Biochemist: The target is a bacterial YqcC-like domain-containing protein: MADQHLAIAHTLRAITAEMQRQKMWQDKPPTAEQLGSKLPFCVDTLTFVQWLQWIMFPRLFVIIETASTLPNNSNMANMAEQALKSETADTEKLLALVVQLDKDINGH

The starting nanobody, numbered sequentially along its chain, is: QVQLQESGGGLVQAGGSLRLSCAVSGITFPPIFMYWYRQAPGKQRELVAIIIINGDTAYADSAKGRFTISRDNTKNTVYLQMDNLKPEDTAVYYCNAKDVYNNYWGQGTQVTVSS

All structures here are computed rather than measured, and each outcome reflects how a prediction rates the interface.

What does Val100Phe do in the binder's CDR3?

Structural biologist: Val100 only grazes the target's Trp25. The substitution brings a predicted gain and gives us the working design. Phe100 packs against target Trp25, Gln53 and Trp54, and the binder's Tyr101 picks up a hydrogen bond to Trp25. The ring probably reaches an aromatic patch that valine is too short to cover.

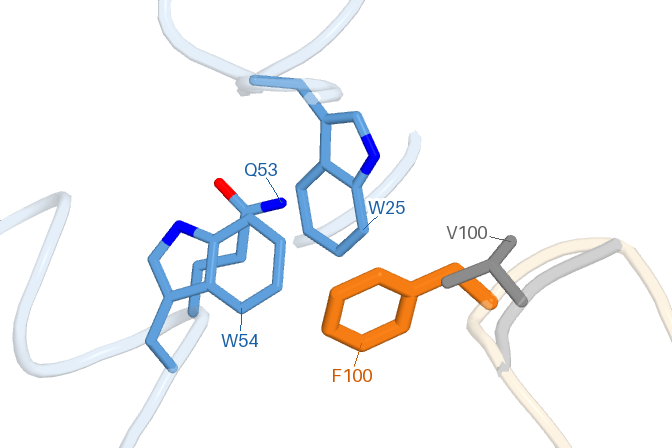
Val100Phe beside target Trp25, Gln53 and Trp54, with the old side chain gray, the new one orange and target residues blue. Throughout, dashed lines are the polar contacts of just the one model drawn; a bond that most other predictions lack is treated as absent in the text.

Biochemist: What about Phe29Tyr/Phe33Val/Asn54Ser?

Structural biologist: In CDR1, Phe29 has no lasting contact, while Phe33 lies on target Pro58, Phe61 and Val62. Asn54 in CDR2 touches target Ile55. This variant ranks higher, and all three substitutions are kept. Tyr29 meets the target's Asp27–Pro29 loop, Val33 retains Pro58 and Val62, and Ser54 makes only light contact. The binder's Ile32 and Lys98 now reach Phe61, perhaps because valine leaves room, though the credit is shared.

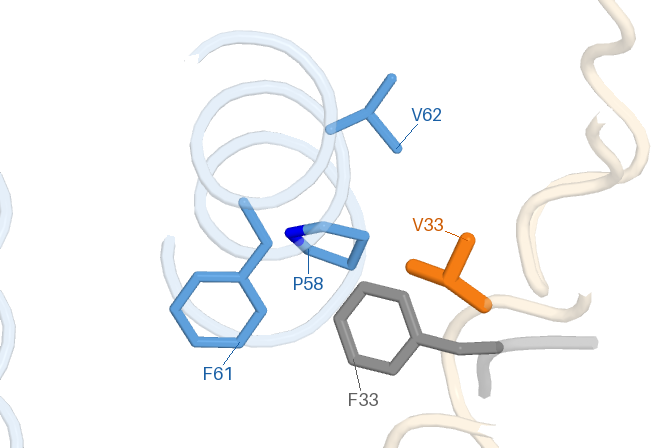
Phe33Val with target Pro58, Phe61 and Val62.

Biochemist: And Ile53Pro/Asp56Glu/Asn103Phe?

Structural biologist: Ile53 in CDR2 sits against target Pro29, Leu35 and Trp54. Asp56 forms a salt bridge with target Arg59, and Asn103 in CDR3 hydrogen-bonds to target Glu65. The predicted loss is large. Glu56 preserves the bridge, but Pro53 trades Pro29 and Leu35 for Pro58, and Phe103 finds no steady partner. The binder's Phe100 also loses Gln53 and Trp54. Weaker hydrophobic packing is a plausible cause.

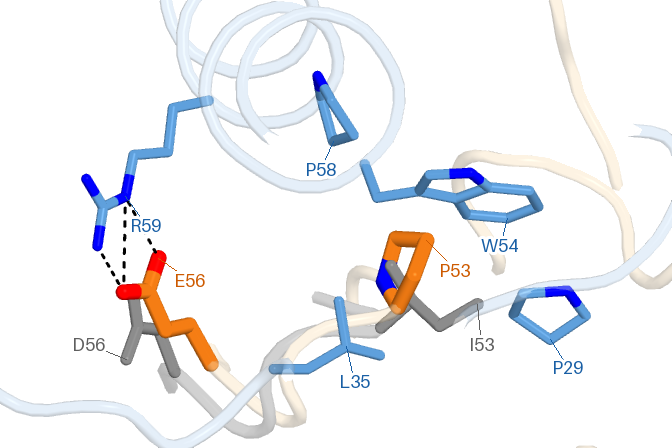
Ile53Pro and Asp56Glu near target Pro29, Leu35, Trp54, Pro58 and Arg59.

Biochemist: How does Pro30Leu fare on its own?

Structural biologist: This CDR1 proline just brushes the target's Pro29. Replacing it is expected to hurt badly. Leu30 makes no stable contact, and the neighbouring Tyr29 loses target Asp27 and Lys28. Proline restricts the backbone, so its role may be to hold CDR1 in shape.

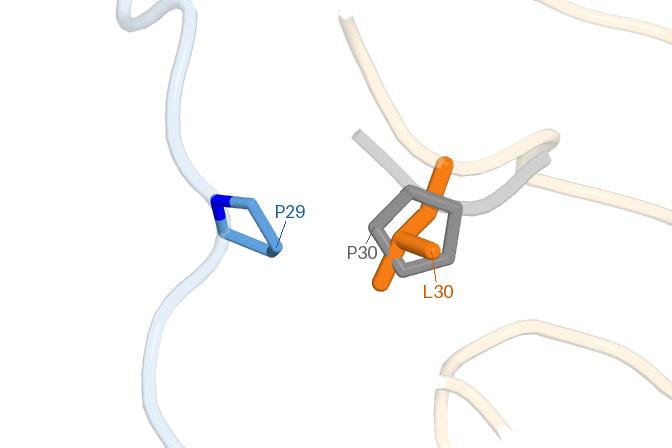
Pro30Leu next to target Pro29.

Biochemist: What happens with Ile50Pro/Ile52Thr/Ala58Lys in CDR2?

Structural biologist: Ile50 rests on target Val62, Ile52 spans target Pro58, Arg59 and Val62, and Ala58 has no consistent contact. The combination is expected to help and becomes the working design. Pro50 keeps Val62, Thr52 keeps only Pro58, and Lys58 skims target Ser68. The binder's framework Leu47 gains Thr66, and its Asp56 now packs against Arg59. Smaller residues at 50 and 52 may let this face settle against the helix, but no substitution is isolated.

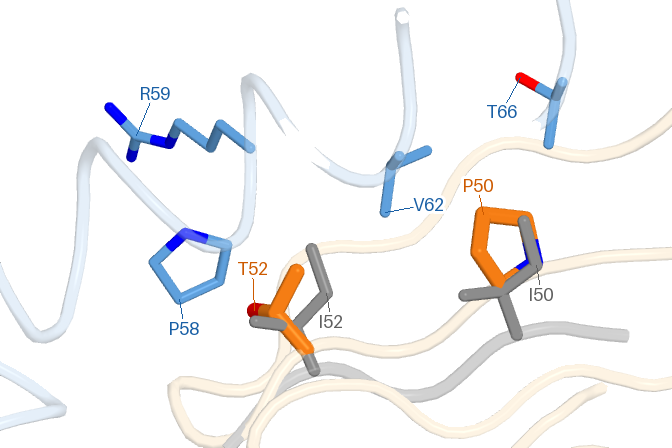
Ile52Thr and Ile50Pro with target Pro58, Arg59, Val62 and Thr66.

Biochemist: Where does Ile53Glu/Lys98Ile/Phe100Leu lead?

Structural biologist: Ile53 holds its patch around target Leu35. Lys98 in CDR3 lies on target Phe61 and pairs with Glu65, while Phe100 now contacts target Trp25, Gln53, Trp54, Phe57 and Phe61. The variant ranks far lower. It has no reliable predicted placement, so new contacts cannot be read. Putting a charge on a hydrophobic patch, removing a salt bridge and losing a ring could each contribute.

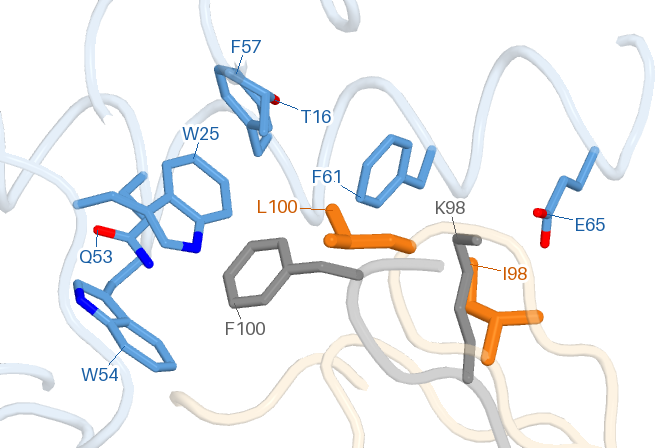
Phe100Leu and Lys98Ile, overlaid on the earlier pose, near target Trp25, Trp54, Phe57, Phe61 and Glu65.

Biochemist: What comes of Ile32Ala/Pro50Ile/Tyr101Phe?

Structural biologist: Ile32 in CDR1 covers target Trp54, Pro58 and Phe61, Pro50 touches Val62, and Tyr101 hydrogen-bonds to target Gln20 and Trp25. A large loss is predicted. Ala32 scarcely reaches Pro58, Ile50 still meets Val62, and Phe101, lacking the hydroxyl, rests on target Thr16. The binder's Tyr35 also loses its hydrogen bond to Glu65. Reduced packing and missing hydrogen bonds probably add up.

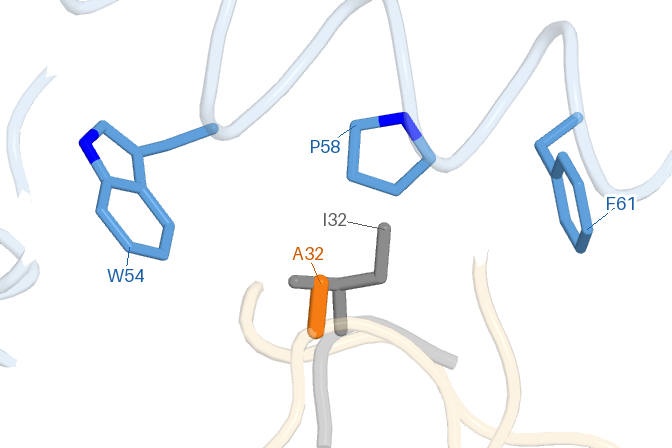
Ile32Ala with target Trp54, Pro58 and Phe61.

Biochemist: And Ser54Ile/Asp56Leu/Lys58Leu, all in CDR2?

Structural biologist: Ser54 lightly touches target Leu35 and Ile55, Asp56 pairs with Arg59, and Lys58 grazes Ser68. This one ranks lower. Ile54 packs on Leu35 and Ile55, Leu56 on Arg59, and Leu58 on Val62, but the salt bridge is gone and the binder's Ile53 loses Trp54. The added hydrophobic contact apparently cannot make up for that.

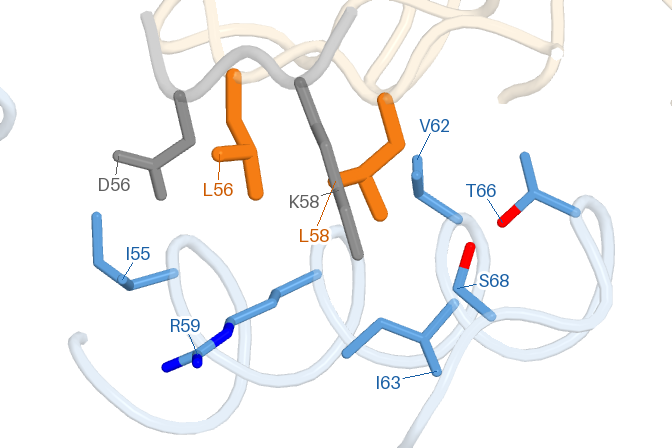
Lys58Leu and Asp56Leu near target Ile55, Arg59, Val62, Thr66 and Ser68.

Biochemist: What does the reversion Val33Phe show?

Structural biologist: Val33 sits on target Pro58 and Val62. Restoring the ring gives a predicted loss. Phe33 adds Phe61, but the binder's Ile32 loses that same residue, and its Ile53 loses Trp54. Despite some new contacts around CDR2, the bulk seems to crowd out useful neighbours, which supports valine here.

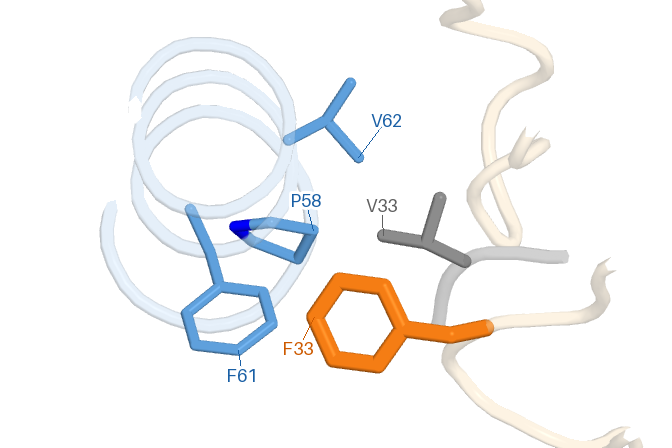
Val33Phe against target Pro58, Phe61 and Val62.

Biochemist: How about Tyr29Asp/Val33Leu/Phe100Met?

Structural biologist: Tyr29 lies along the target's Asp27–Pro29 loop, Val33 on Pro58 and Val62, and Phe100 in the aromatic patch. Together the substitutions are expected to hurt severely. Asp29 retains only target Pro29, Leu33 swaps Val62 for Phe61, and Met100 keeps just Phe61. Flexible methionine is probably a poor stand-in for the ring, although the other two may share the blame.

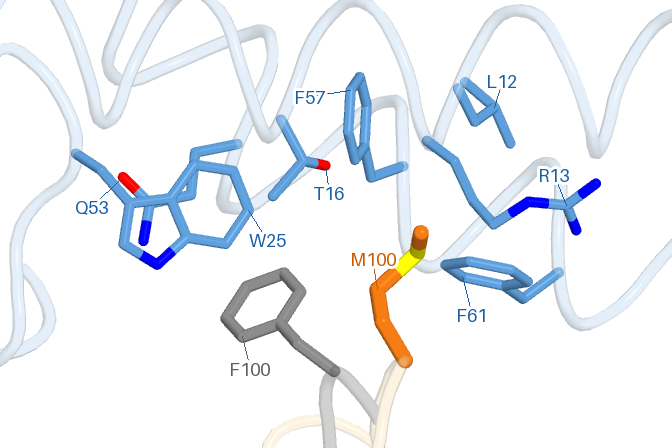
Phe100Met near target Trp25, Gln53, Phe57 and Phe61.

Biochemist: What is the effect of Tyr29Lys/Tyr35Phe/Ser54Pro?

Structural biologist: Tyr29 has its loop contacts, and Ser54 is marginal at target Leu35 and Ile55. The binder's Tyr35, in CDR1, touches target Val62 and hydrogen-bonds to Glu65. The variant falls far below the working design in rank. The pose moves, leaving Lys29 on Asp27, Pro54 on Ile55, and Phe35 against Glu65 without a hydrogen bond. The missing hydroxyl or a stiffened CDR2 might be responsible.

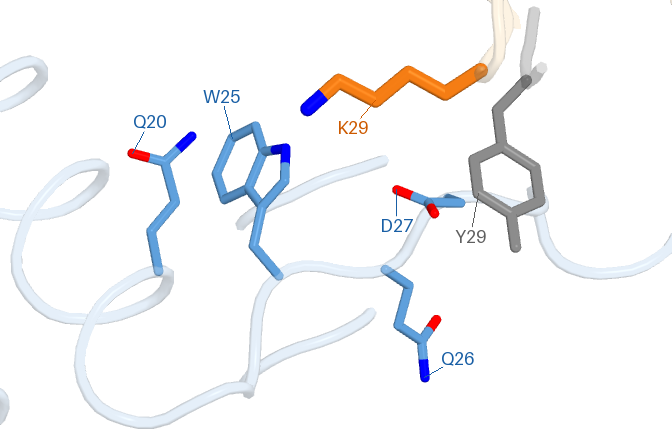
Tyr29Lys, with the old binder overlaid on the new pose, near target Gln20, Trp25, Gln26 and Asp27.

Biochemist: And Ile32Val/Thr52Ile/Asn103Asp?

Structural biologist: Ile32 contacts target Trp54, Pro58 and Phe61, Thr52 touches Pro58, and Asn103 now only brushes Glu65. The prediction is a loss. Val32 no longer reaches Trp54, Ile52 adds no partner, and Asp103 has no lasting contact. The binder's Tyr37 takes over the Glu65 hydrogen bond from its Tyr35. Shortening residue 32 may matter, as may adding an acid near the target's glutamate.

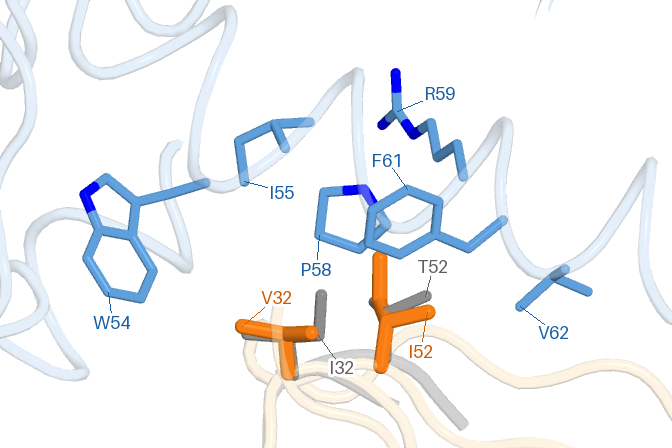
Ile32Val and Thr52Ile with target Trp54, Pro58, Arg59, Phe61 and Val62.

Biochemist: What does Tyr35Lys/Ile53Pro/Asp56Ser do?

Structural biologist: These replace the hydrogen bond to target Glu65, the packing on target Pro29, Leu35 and Trp54, and the salt bridge to Arg59. The result is a large predicted loss. The binder repositions, and Lys35 forms a salt bridge with Glu65, but Pro53 again misses Pro29 and Leu35, and Ser56 hardly meets Arg59. One new ion pair seems insufficient to offset the changes in CDR2.

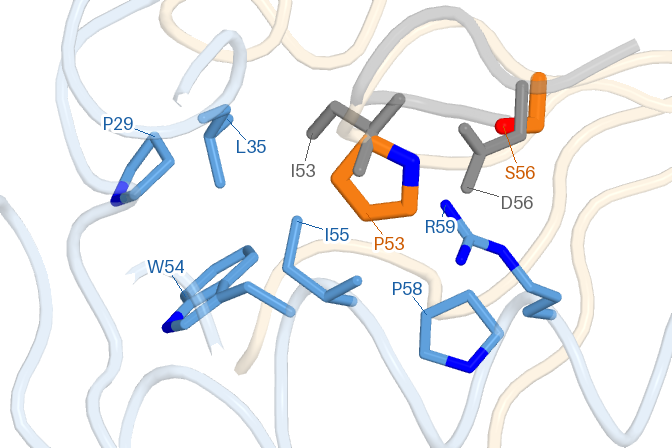
Ile53Pro and Asp56Ser near target Pro29, Leu35, Trp54, Pro58 and Arg59.

Biochemist: How does Phe100Lys alone compare?

Structural biologist: Phe100 nestles among target Trp25, Gln53, Trp54, Phe57 and Phe61. Lysine ranks lower. It holds no steady contact, and the binder's Ile32, Val33 and Leu47 each lose a partner. A charged, flexible chain probably suits this patch poorly, and the ring may also steady the wider interface.

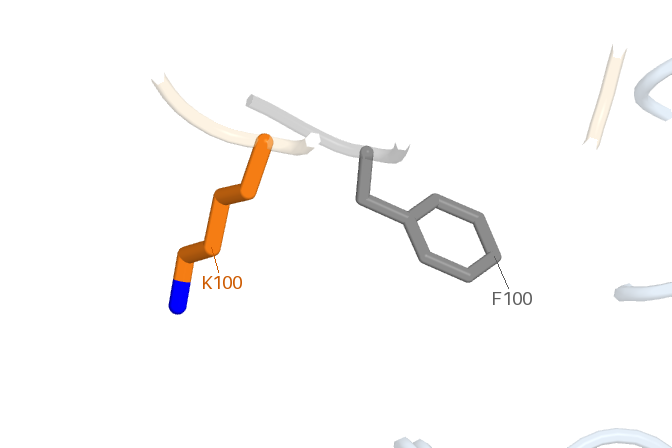
Phe100Lys, with the old binder overlaid on the new pose and no target residue near enough to draw.

Biochemist: And Tyr29Gln?

Structural biologist: Tyr29 packs along target Asp27, Lys28 and Pro29. The ranking is essentially unchanged, and tyrosine stays. Gln29 only skims Asp27, the binder's Pro30 gains target Pro29, and Tyr101 loses its bond to Trp25. So the tyrosine's contacts look dispensable, and their loss alone is unlikely to explain the earlier variants that replace it.

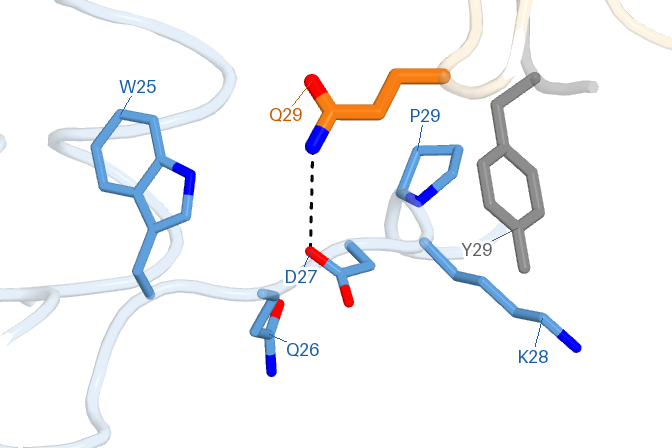
Tyr29Gln beside the target stretch from Trp25 to Pro29.

Biochemist: What about Tyr29Pro/Tyr35Leu/Tyr101Phe?

Structural biologist: Tyr29 touches that same loop, while Tyr35 hydrogen-bonds to target Glu65 and Tyr101 to target Gln20 and Trp25. This set is expected to hurt. The binder's Pro29 meets target Asp27 and Trp54, Leu35 rests on Glu65, and Phe101 on Thr16. Although its Tyr37 bonds to Glu65 instead, losing the hydroxyls at 35 and 101 is a reasonable explanation.

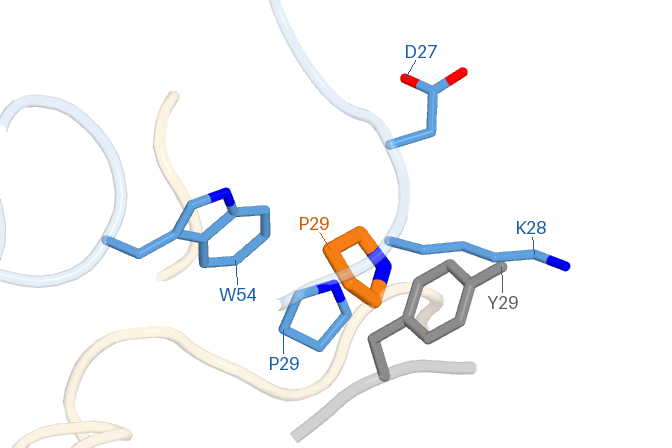
Tyr29Pro with target Asp27, Lys28, Pro29 and Trp54.

Biochemist: How does Ile32Ser/Tyr35Trp/Asn103Arg turn out?

Structural biologist: Ile32 covers target Trp54, Pro58 and Phe61, Tyr35 engages Val62 and Glu65, and Asn103 grazes Glu65. The variant ranks lower. Trp35 spreads across target Phe61, Val62, Glu65 and Thr66 without the hydrogen bond, Ser32 barely reaches Pro58, and Arg103 finds no stable partner. The binder's Phe100 loses Trp25 and Gln53. The larger ring apparently cannot compensate for thinner packing elsewhere.

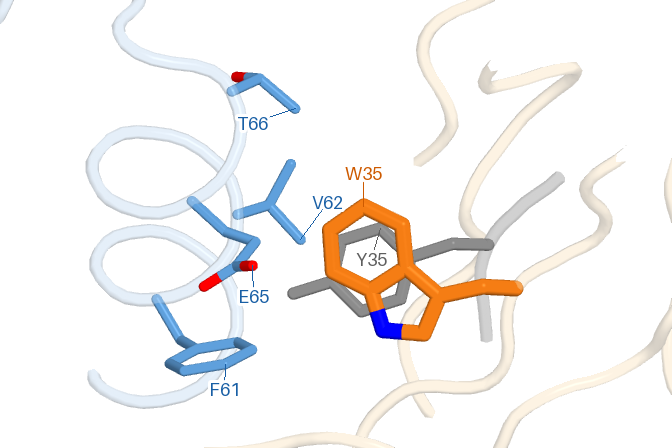
Tyr35Trp against target Phe61, Val62, Glu65 and Thr66.

Biochemist: Which design is best overall?

Structural biologist: The working design carrying Phe29Tyr/Phe33Val/Ile50Pro/Ile52Thr/Asn54Ser/Ala58Lys/Val100Phe ranks far above the start, and its interface is predicted with confidence. Its sequence is: QVQLQESGGGLVQAGGSLRLSCAVSGITYPPIVMYWYRQAPGKQRELVAPITISGDTKYADSAKGRFTISRDNTKNTVYLQMDNLKPEDTAVYYCNAKDFYNNYWGQGTQVTVSS

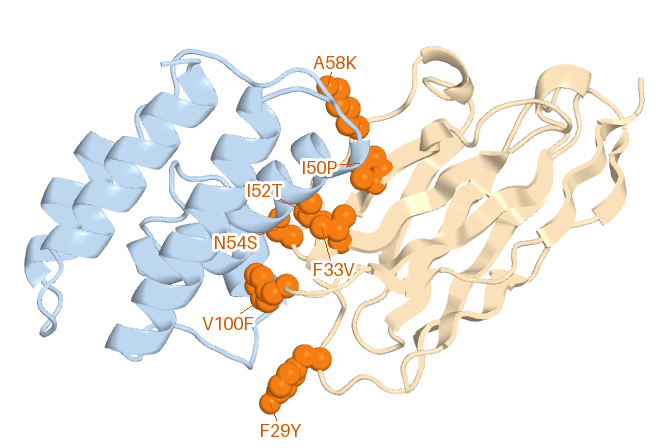
The final complex, with the target pale blue, the binder pale orange and side chains that differ from the start as orange spheres.

Biochemist: What does this target want from a binder?

Structural biologist: The predictions favor hydrophobic packing flanked by polar partners. On the binder, that means an aromatic ring at 100 for the patch around target Trp25, Trp54 and Phe61, a compact valine at 33, and proline at 30, probably for loop shape. Those preferences rest on single substitutions, as does position 29's tolerance of glutamine.

Combined substitutions give less certain support for isoleucines at 32 and 53 on either side of target Trp54, and for small residues at 50 and 52. They also favor Asp56 opposite target Arg59, Lys98 and Tyr35 opposite Glu65, and Tyr101 opposite Gln20 and Trp25.

The predictions argue against extra bulk at 33, charge in the hydrophobic patches, shrinking 32 or 53, and trading hydrogen bonds or salt bridges for more hydrophobic contact.